Arginines and lysines crowd the loops of this site, while its helices offer mostly serines and threonines, with only a little hydrophobic surface between them. A binder has to cover these polar groups and compensate for the water it displaces. The target is a DNA-binding MarR family transcriptional regulator from Rhizobium.

Target sequence: MSTQTQETMKAAKKVASFIEEFRKLNAEMQAQQMAIFLAVAAKPDLTVTDIANATGHSTSSVSRNIAALGKTHRKGLPGLDILVAVEDPIDRRNKRIRMTPKGARVMAALEALI

The starting minibinder, 93 residues long: GIKELLLYVLNSPAEFNEEDEKAFDELVKLIKANPELKKKFKEIAKYMEQDDDKMFKKKFREFMAALGIDDKEADAYYDSFLVQFIGMADDMN

Backbone model:
Amino acid sequence: MSTQTQETMKAAKKVASFIEEFRKLNAEMQAQQMAIFLAVAAKPDLTVTDIANATGHSTSSVSRNIAALGKTHRKGLPGLDILVAVEDPIDRRNKRIRMTPKGARVMAALEALI
Amino acid sequence: GIKELLLYVLNSPAEFNEEDEKAFDELVKLIKANPELKKKFKEIAKYMEQDDDKMFKKKFREFMAALGIDDKEADAYYDSFLVQFIGMADDMN
């Protein structure tokens, strides 16, 4: 029979609370989606390729998940609206990924749990 | 043509206005009506589903080359293409 310390129990509950904040957005939130969001929160203005490199996922998988986390530009295809692509003001061929206002509120809720 | 329309869409801001939406819809219509471009677009989608980044980018370059866009210019649009591709693929059904 293993015994856990009080510190281990508190840490597990805290980590679970971070996961639950994401699950409030989508009960089926995927780990890759959490990682992508946090990569953008940690370093603004990443491209899709930068995020793929930072998270270790393919560019196509990251592209699909950014669409799922974004607000669709097409009718009938809503996303969670926590990320948005914006054009680079110097070269519009480059798209950068940022948090939306809703995304910033999600990150603020996560920060309050630290 | 199709090249100019594609580049217009790839240069559009992430939040499409009504004009951007019309351009996007027309672009998809023109690709669907062109058997060669439709086939090449489906090859891109195939490798996206396989999570094969190397082949995905290669097929993206071939699609762009069919429109007269060399690899250097195509690569400059790659990040914008990644942002727009899911919506295009959904409409190509």

All structures and binding effects described here are computed, not measured. Each variant is compared with the parent sequence, the best design up to that point.

## Variant 1: E21D

E21D, in binder helix 2, is predicted to be harmless. Glu21 only grazes the target's His73 and Arg74, whereas the shorter aspartate forms a salt bridge with Arg74. The new pairing brings no clear advantage, so Glu21 stays.

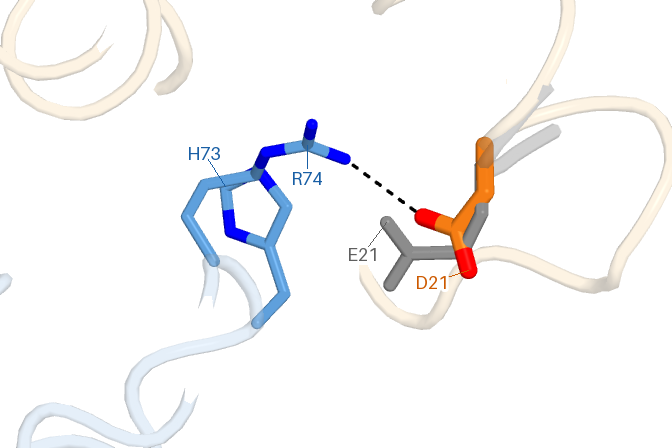
E21D beside target His73 and Arg74, with the old side chain gray, the new one orange and target residues blue. These views use one predicted model apiece and draw its polar contacts as dashes; a bond that most other predictions lack is treated as absent in the text.

## Variant 2: Y77F

With Y77F, in helix 5, predicted affinity is essentially unchanged. Either ring rests against the target's Arg93, suggesting that the hydroxyl matters little. The parent sequence keeps tyrosine.

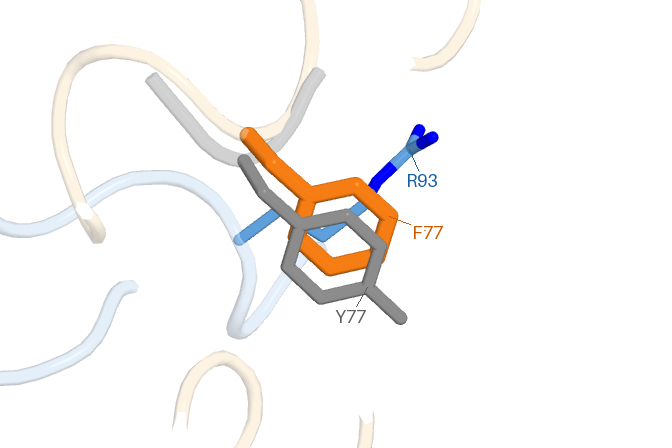
Y77F next to target Arg93.

## Variant 3: F16T and S80W

Combining F16T, in a loop, with S80W, in helix 5, is predicted to be very harmful, and both are dropped. Originally, Phe16 brushes the target's His73, while Ser80 hydrogen-bonds to its Lys95 and the backbone of Arg93. The variant cannot be placed reliably on the target. Tryptophan may be too bulky for serine's polar niche, though neither change is tested alone.

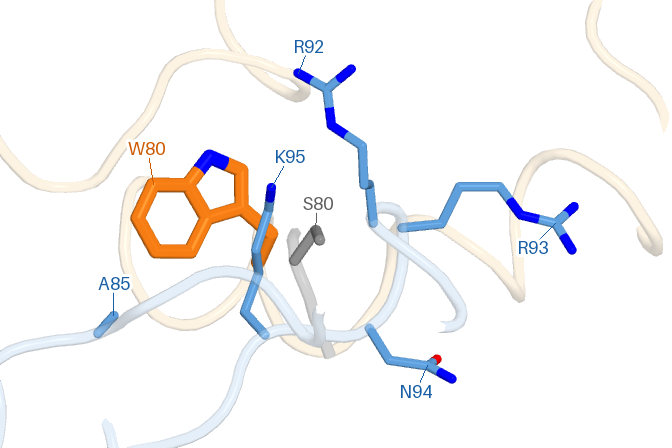
S80W among target Ala85, Arg92, Arg93, Asn94 and Lys95.

## Variant 4: D79N

D79N swaps an acid for an amide in helix 5, and predicted affinity increases greatly. Asp79 lies against the target's Thr47 and hydrogen-bonds to Thr49. Asparagine keeps both contacts and adds hydrogen bonds to the target's Asn94 and the Thr49 backbone. Unlike a carboxylate, an amide can donate hydrogen bonds as well as accept them, which probably suits this polar patch. This becomes the parent sequence.

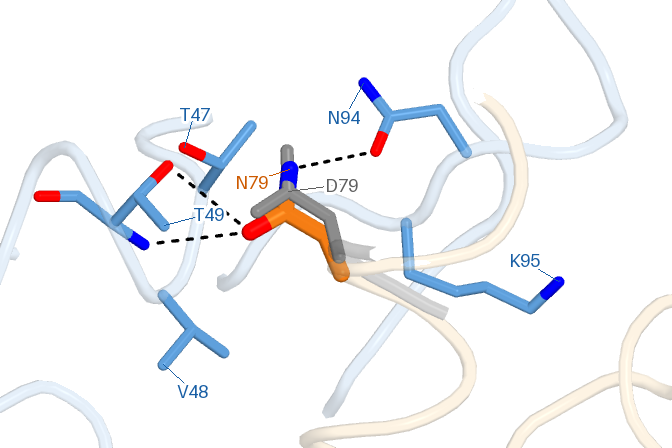
D79N with target Thr47, Val48, Thr49, Asn94 and Lys95.

## Variant 5: Y77D

Y77D scores far below the parent sequence and is discarded. Ring packing against the target's Arg93 gives way to a salt bridge. Nearby, binder Ala76 and Tyr78 lose packing contacts, and Asn79 loses its bond to the target backbone. Charge pairing seems a poor substitute for a ring that helps seat this stretch of helix.

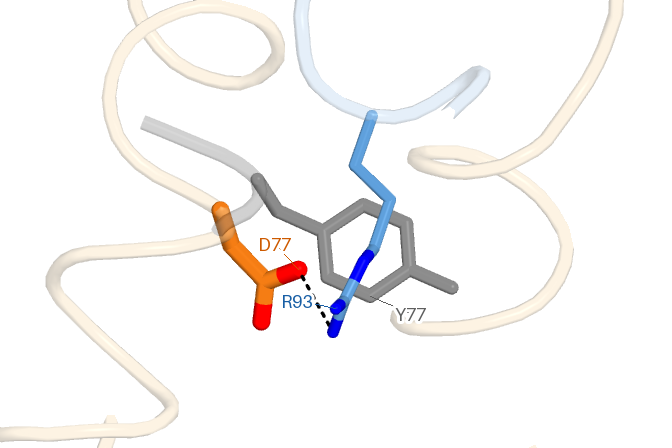
Y77D beside target Arg93.

## Variant 6: D51Q and L82Q

For D51Q, in a loop, together with L82Q, in helix 5, the predicted effect is strongly negative. Binder position 51 trades its contacts with the target's Ser58 and a salt bridge with Arg64 for a hydrogen bond to Ser61. Position 82 still touches the target's Val48, but now hydrogen-bonds to Thr59 instead of packing against it. Lost charge, lost hydrophobic contact or both could be responsible. Neither change is kept.

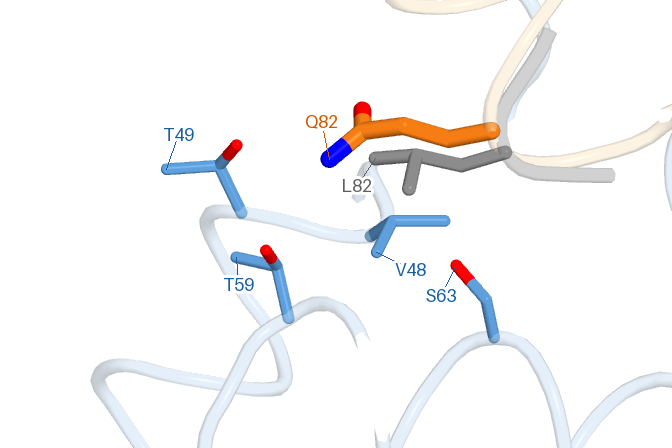
L82Q among target Val48, Thr49, Thr59 and Ser63.

## Variant 7: A76V

A76V enlarges a helix 5 side chain, and predicted affinity decreases. Both residues lean on the target's Arg93, and the contacts offer no clear explanation. Alanine stays.

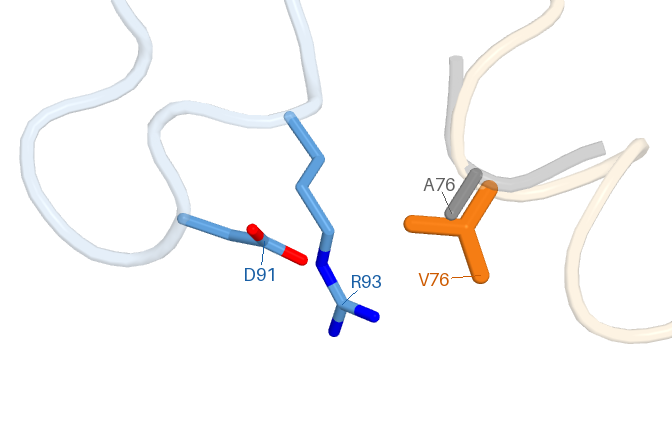
A76V near target Asp91 and Arg93.

## Variant 8: N79Q

N79Q scores about level with the parent sequence. Glutamine preserves the contacts with the target's Thr47 and Thr49, and hydrogen-bonds to the Val48 backbone in place of Asn94. Either length of amide appears to fit, and asparagine is retained.

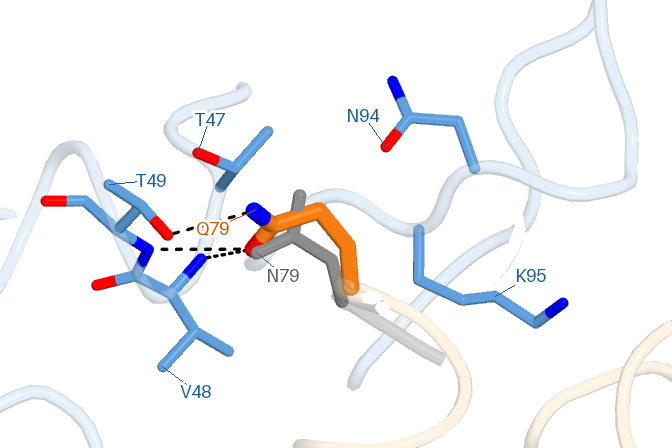
N79Q with target Thr47, Val48, Thr49, Asn94 and Lys95.

## Variant 9: N79L

With N79L, predicted affinity is lower. Leucine sits against the target's Thr47 and Thr49 but cannot make the amide's hydrogen bonds. This suggests that being uncharged is only part of what makes Asn79 useful, and it stays.

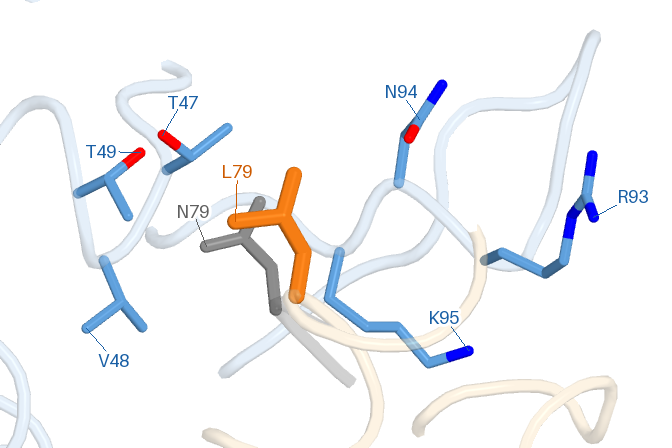
N79L with target Thr47, Val48, Thr49, Arg93, Asn94 and Lys95.

## Variant 10: A76Q and L82Q

A76Q and L82Q put two glutamines on helix 5, and predicted affinity decreases sharply. Gln76 keeps alanine's contact with the target's Arg93 and adds a hydrogen bond. Gln82 hydrogen-bonds to the target's Thr59 but gives up leucine's packing on Val48 and Thr59, along with the backbone bond to Ser63. Both are dropped. L82Q is common to two large predicted losses, which points to a need for leucine without proving it.

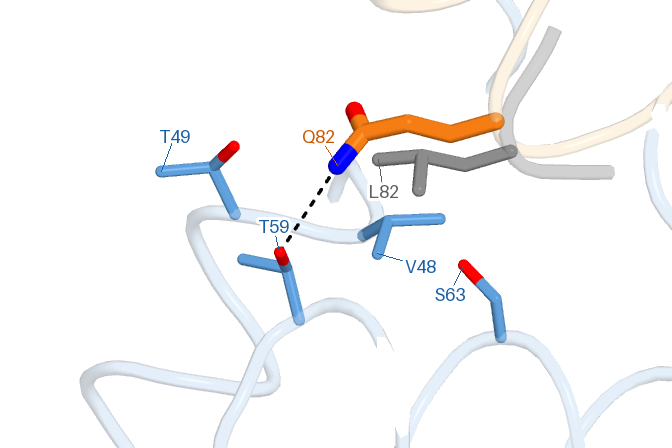
L82Q in this pairing, with target Val48, Thr49, Thr59 and Ser63.

## Variant 11: Q84N

Q84N, also in helix 5, is predicted to be harmful. Gln84 has no lasting contact with the target, and asparagine only skims its Lys95. The binder shifts, however, losing contacts with the target's Lys71 and Arg93 while gaining backbone hydrogen bonds elsewhere. That rearrangement may be the cost, and the change is left behind.

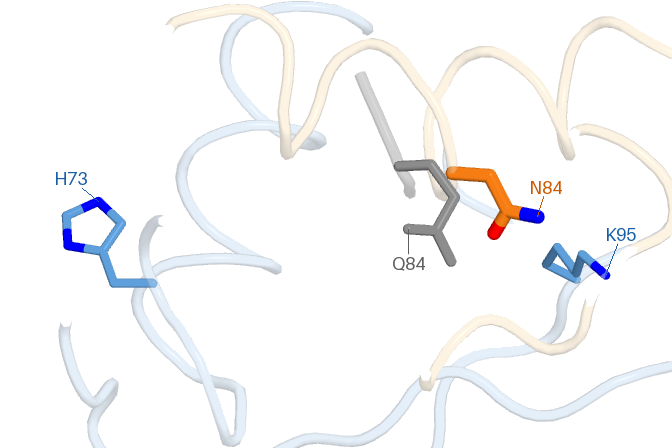
Q84N near target His73 and Lys95.

## Variant 12: Q84Y and G87F

Q84Y and G87F add two rings to helix 5, and the predicted effect is positive. The old residues hardly engage the target. Now Tyr84 lies against its Lys95, and Phe87 against Ala67, His73 and Leu77. Binder Glu21 and Asp25 also gain salt bridges with the target's Arg74. The rings plausibly help by covering unused surface, though their shares cannot be separated here. Both enter the parent sequence.

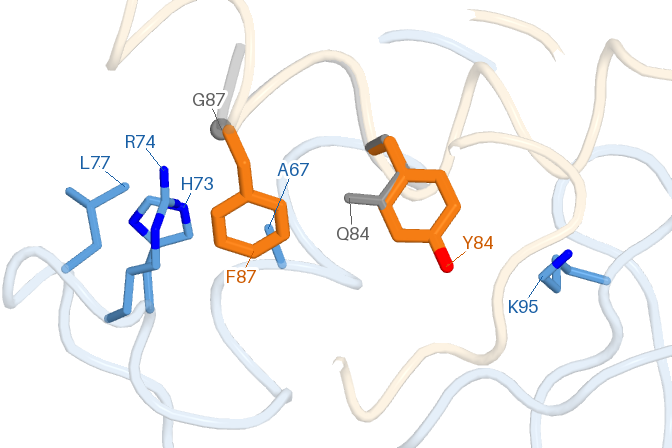
Q84Y and G87F with target Ala67, His73, Arg74, Leu77 and Lys95.

## Variant 13: E15D

The predicted effect of the loop change E15D is neutral. Glu15 touches the target's Lys71, while the shorter aspartate finds no consistent partner. That contact looks dispensable, although Glu15 remains.

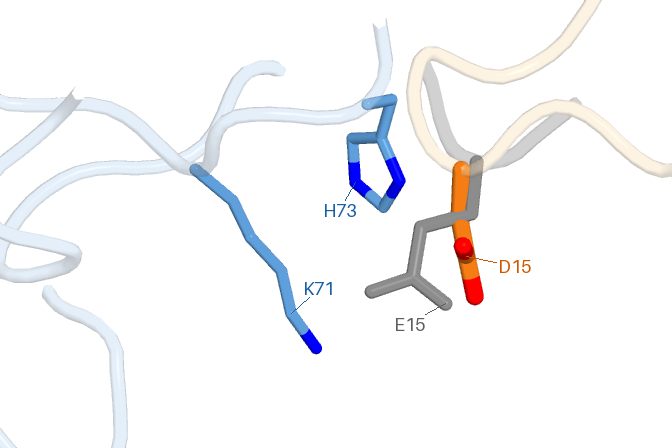
E15D near target Lys71 and His73.

## Variant 14: F87S and D90S

Together, F87S and D90S in helix 5 are predicted to be harmless. Ser87 touches the target's Arg74 instead of the patch that phenylalanine covers, and position 90 loses a faint contact with the target's Leu77. Phe87 thus seems inessential, hinting that Tyr84 matters more in the earlier pair, though D90S complicates the comparison. The parent sequence stands.

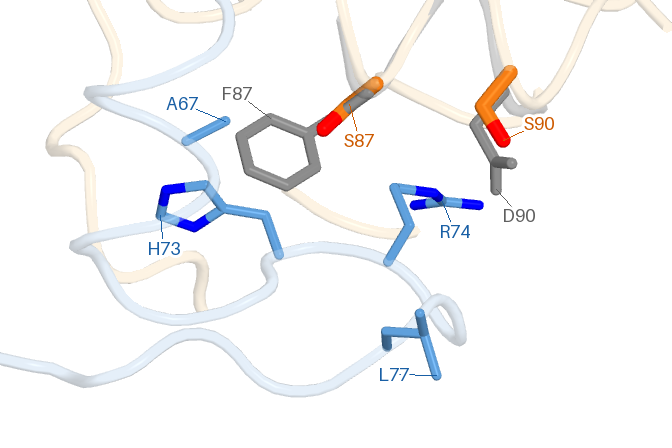
F87S and D90S with target Ala67, His73, Arg74 and Leu77.

## Variant 15: M48F

With M48F, in helix 3, predicted affinity is higher. Met48 rests on the target's Ser60 and makes a backbone hydrogen bond to Arg64. Phenylalanine keeps both and extends its packing to Ser63 and Arg64. The broad, rigid ring probably covers this target helix better, even though binder Leu82 and Ile86 give up some contact with it. The change is carried forward.

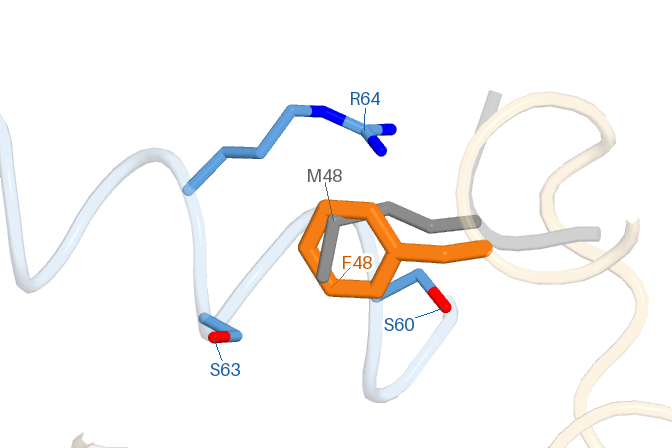
M48F against target Ser60, Ser63 and Arg64.

## Variant 16: D25E

D25E, in helix 2, leaves predicted affinity about where it is. Asp25 forms a salt bridge with the target's Arg74, which the longer glutamate does not maintain. Other binder acids also pair with that arginine, perhaps making this bridge redundant. Asp25 stays.

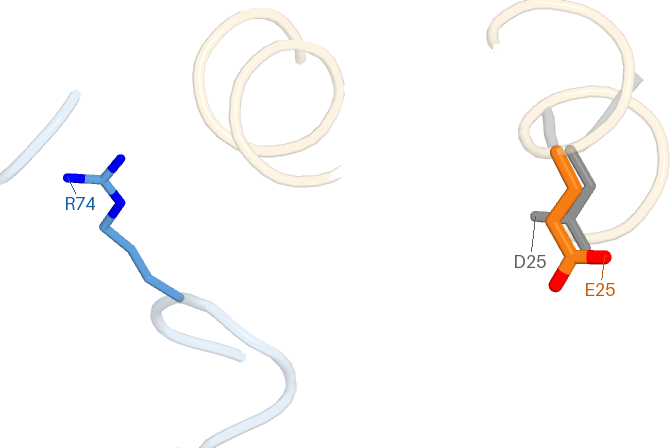
D25E near target Arg74.

## What this target wants

The best design is variant 15, which carries M48F, D79N, Q84Y and G87F. Its predicted affinity is far higher than that of the starting design, and its interface is modelled with confidence.

Final sequence: GIKELLLYVLNSPAEFNEEDEKAFDELVKLIKANPELKKKFKEIAKYFEQDDDKMFKKKFREFMAALGIDDKEADAYYNSFLVYFIFMADDMN

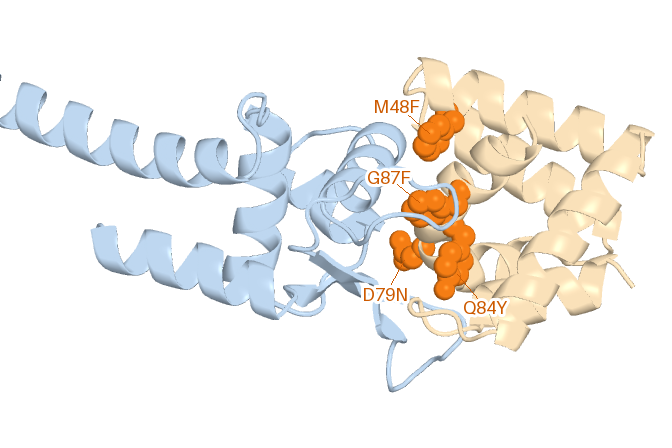
The final complex, with the target pale blue, the binder pale orange and side chains that differ from the start as orange spheres.

Binder helix 5 carries much of the interface. The predictions favor a neutral amide at position 79 to hydrogen-bond around the target's Thr49, and an aromatic ring at 77 with a small alanine at 76 against its Arg93. On helix 3, they favor phenylalanine at 48, spread across the target's Ser60, Ser63 and Arg64. Rings at 84 and 87 are favored as a pair, with weaker evidence that Phe87 is needed. Paired changes also argue, less directly, for keeping the binder's small Ser80, hydrophobic Leu82 and acidic Asp51.

The predictions disfavor an acid at 77 or 79, leucine in place of the amide at 79, valine at 76 and asparagine at 84. Swapping one acid for another at 15, 21 or 25 makes little difference. Despite the site's positive charge, an extra salt bridge alone does not raise predicted affinity in these variants, and the changes that do bring well-matched hydrogen bonds or broader packing.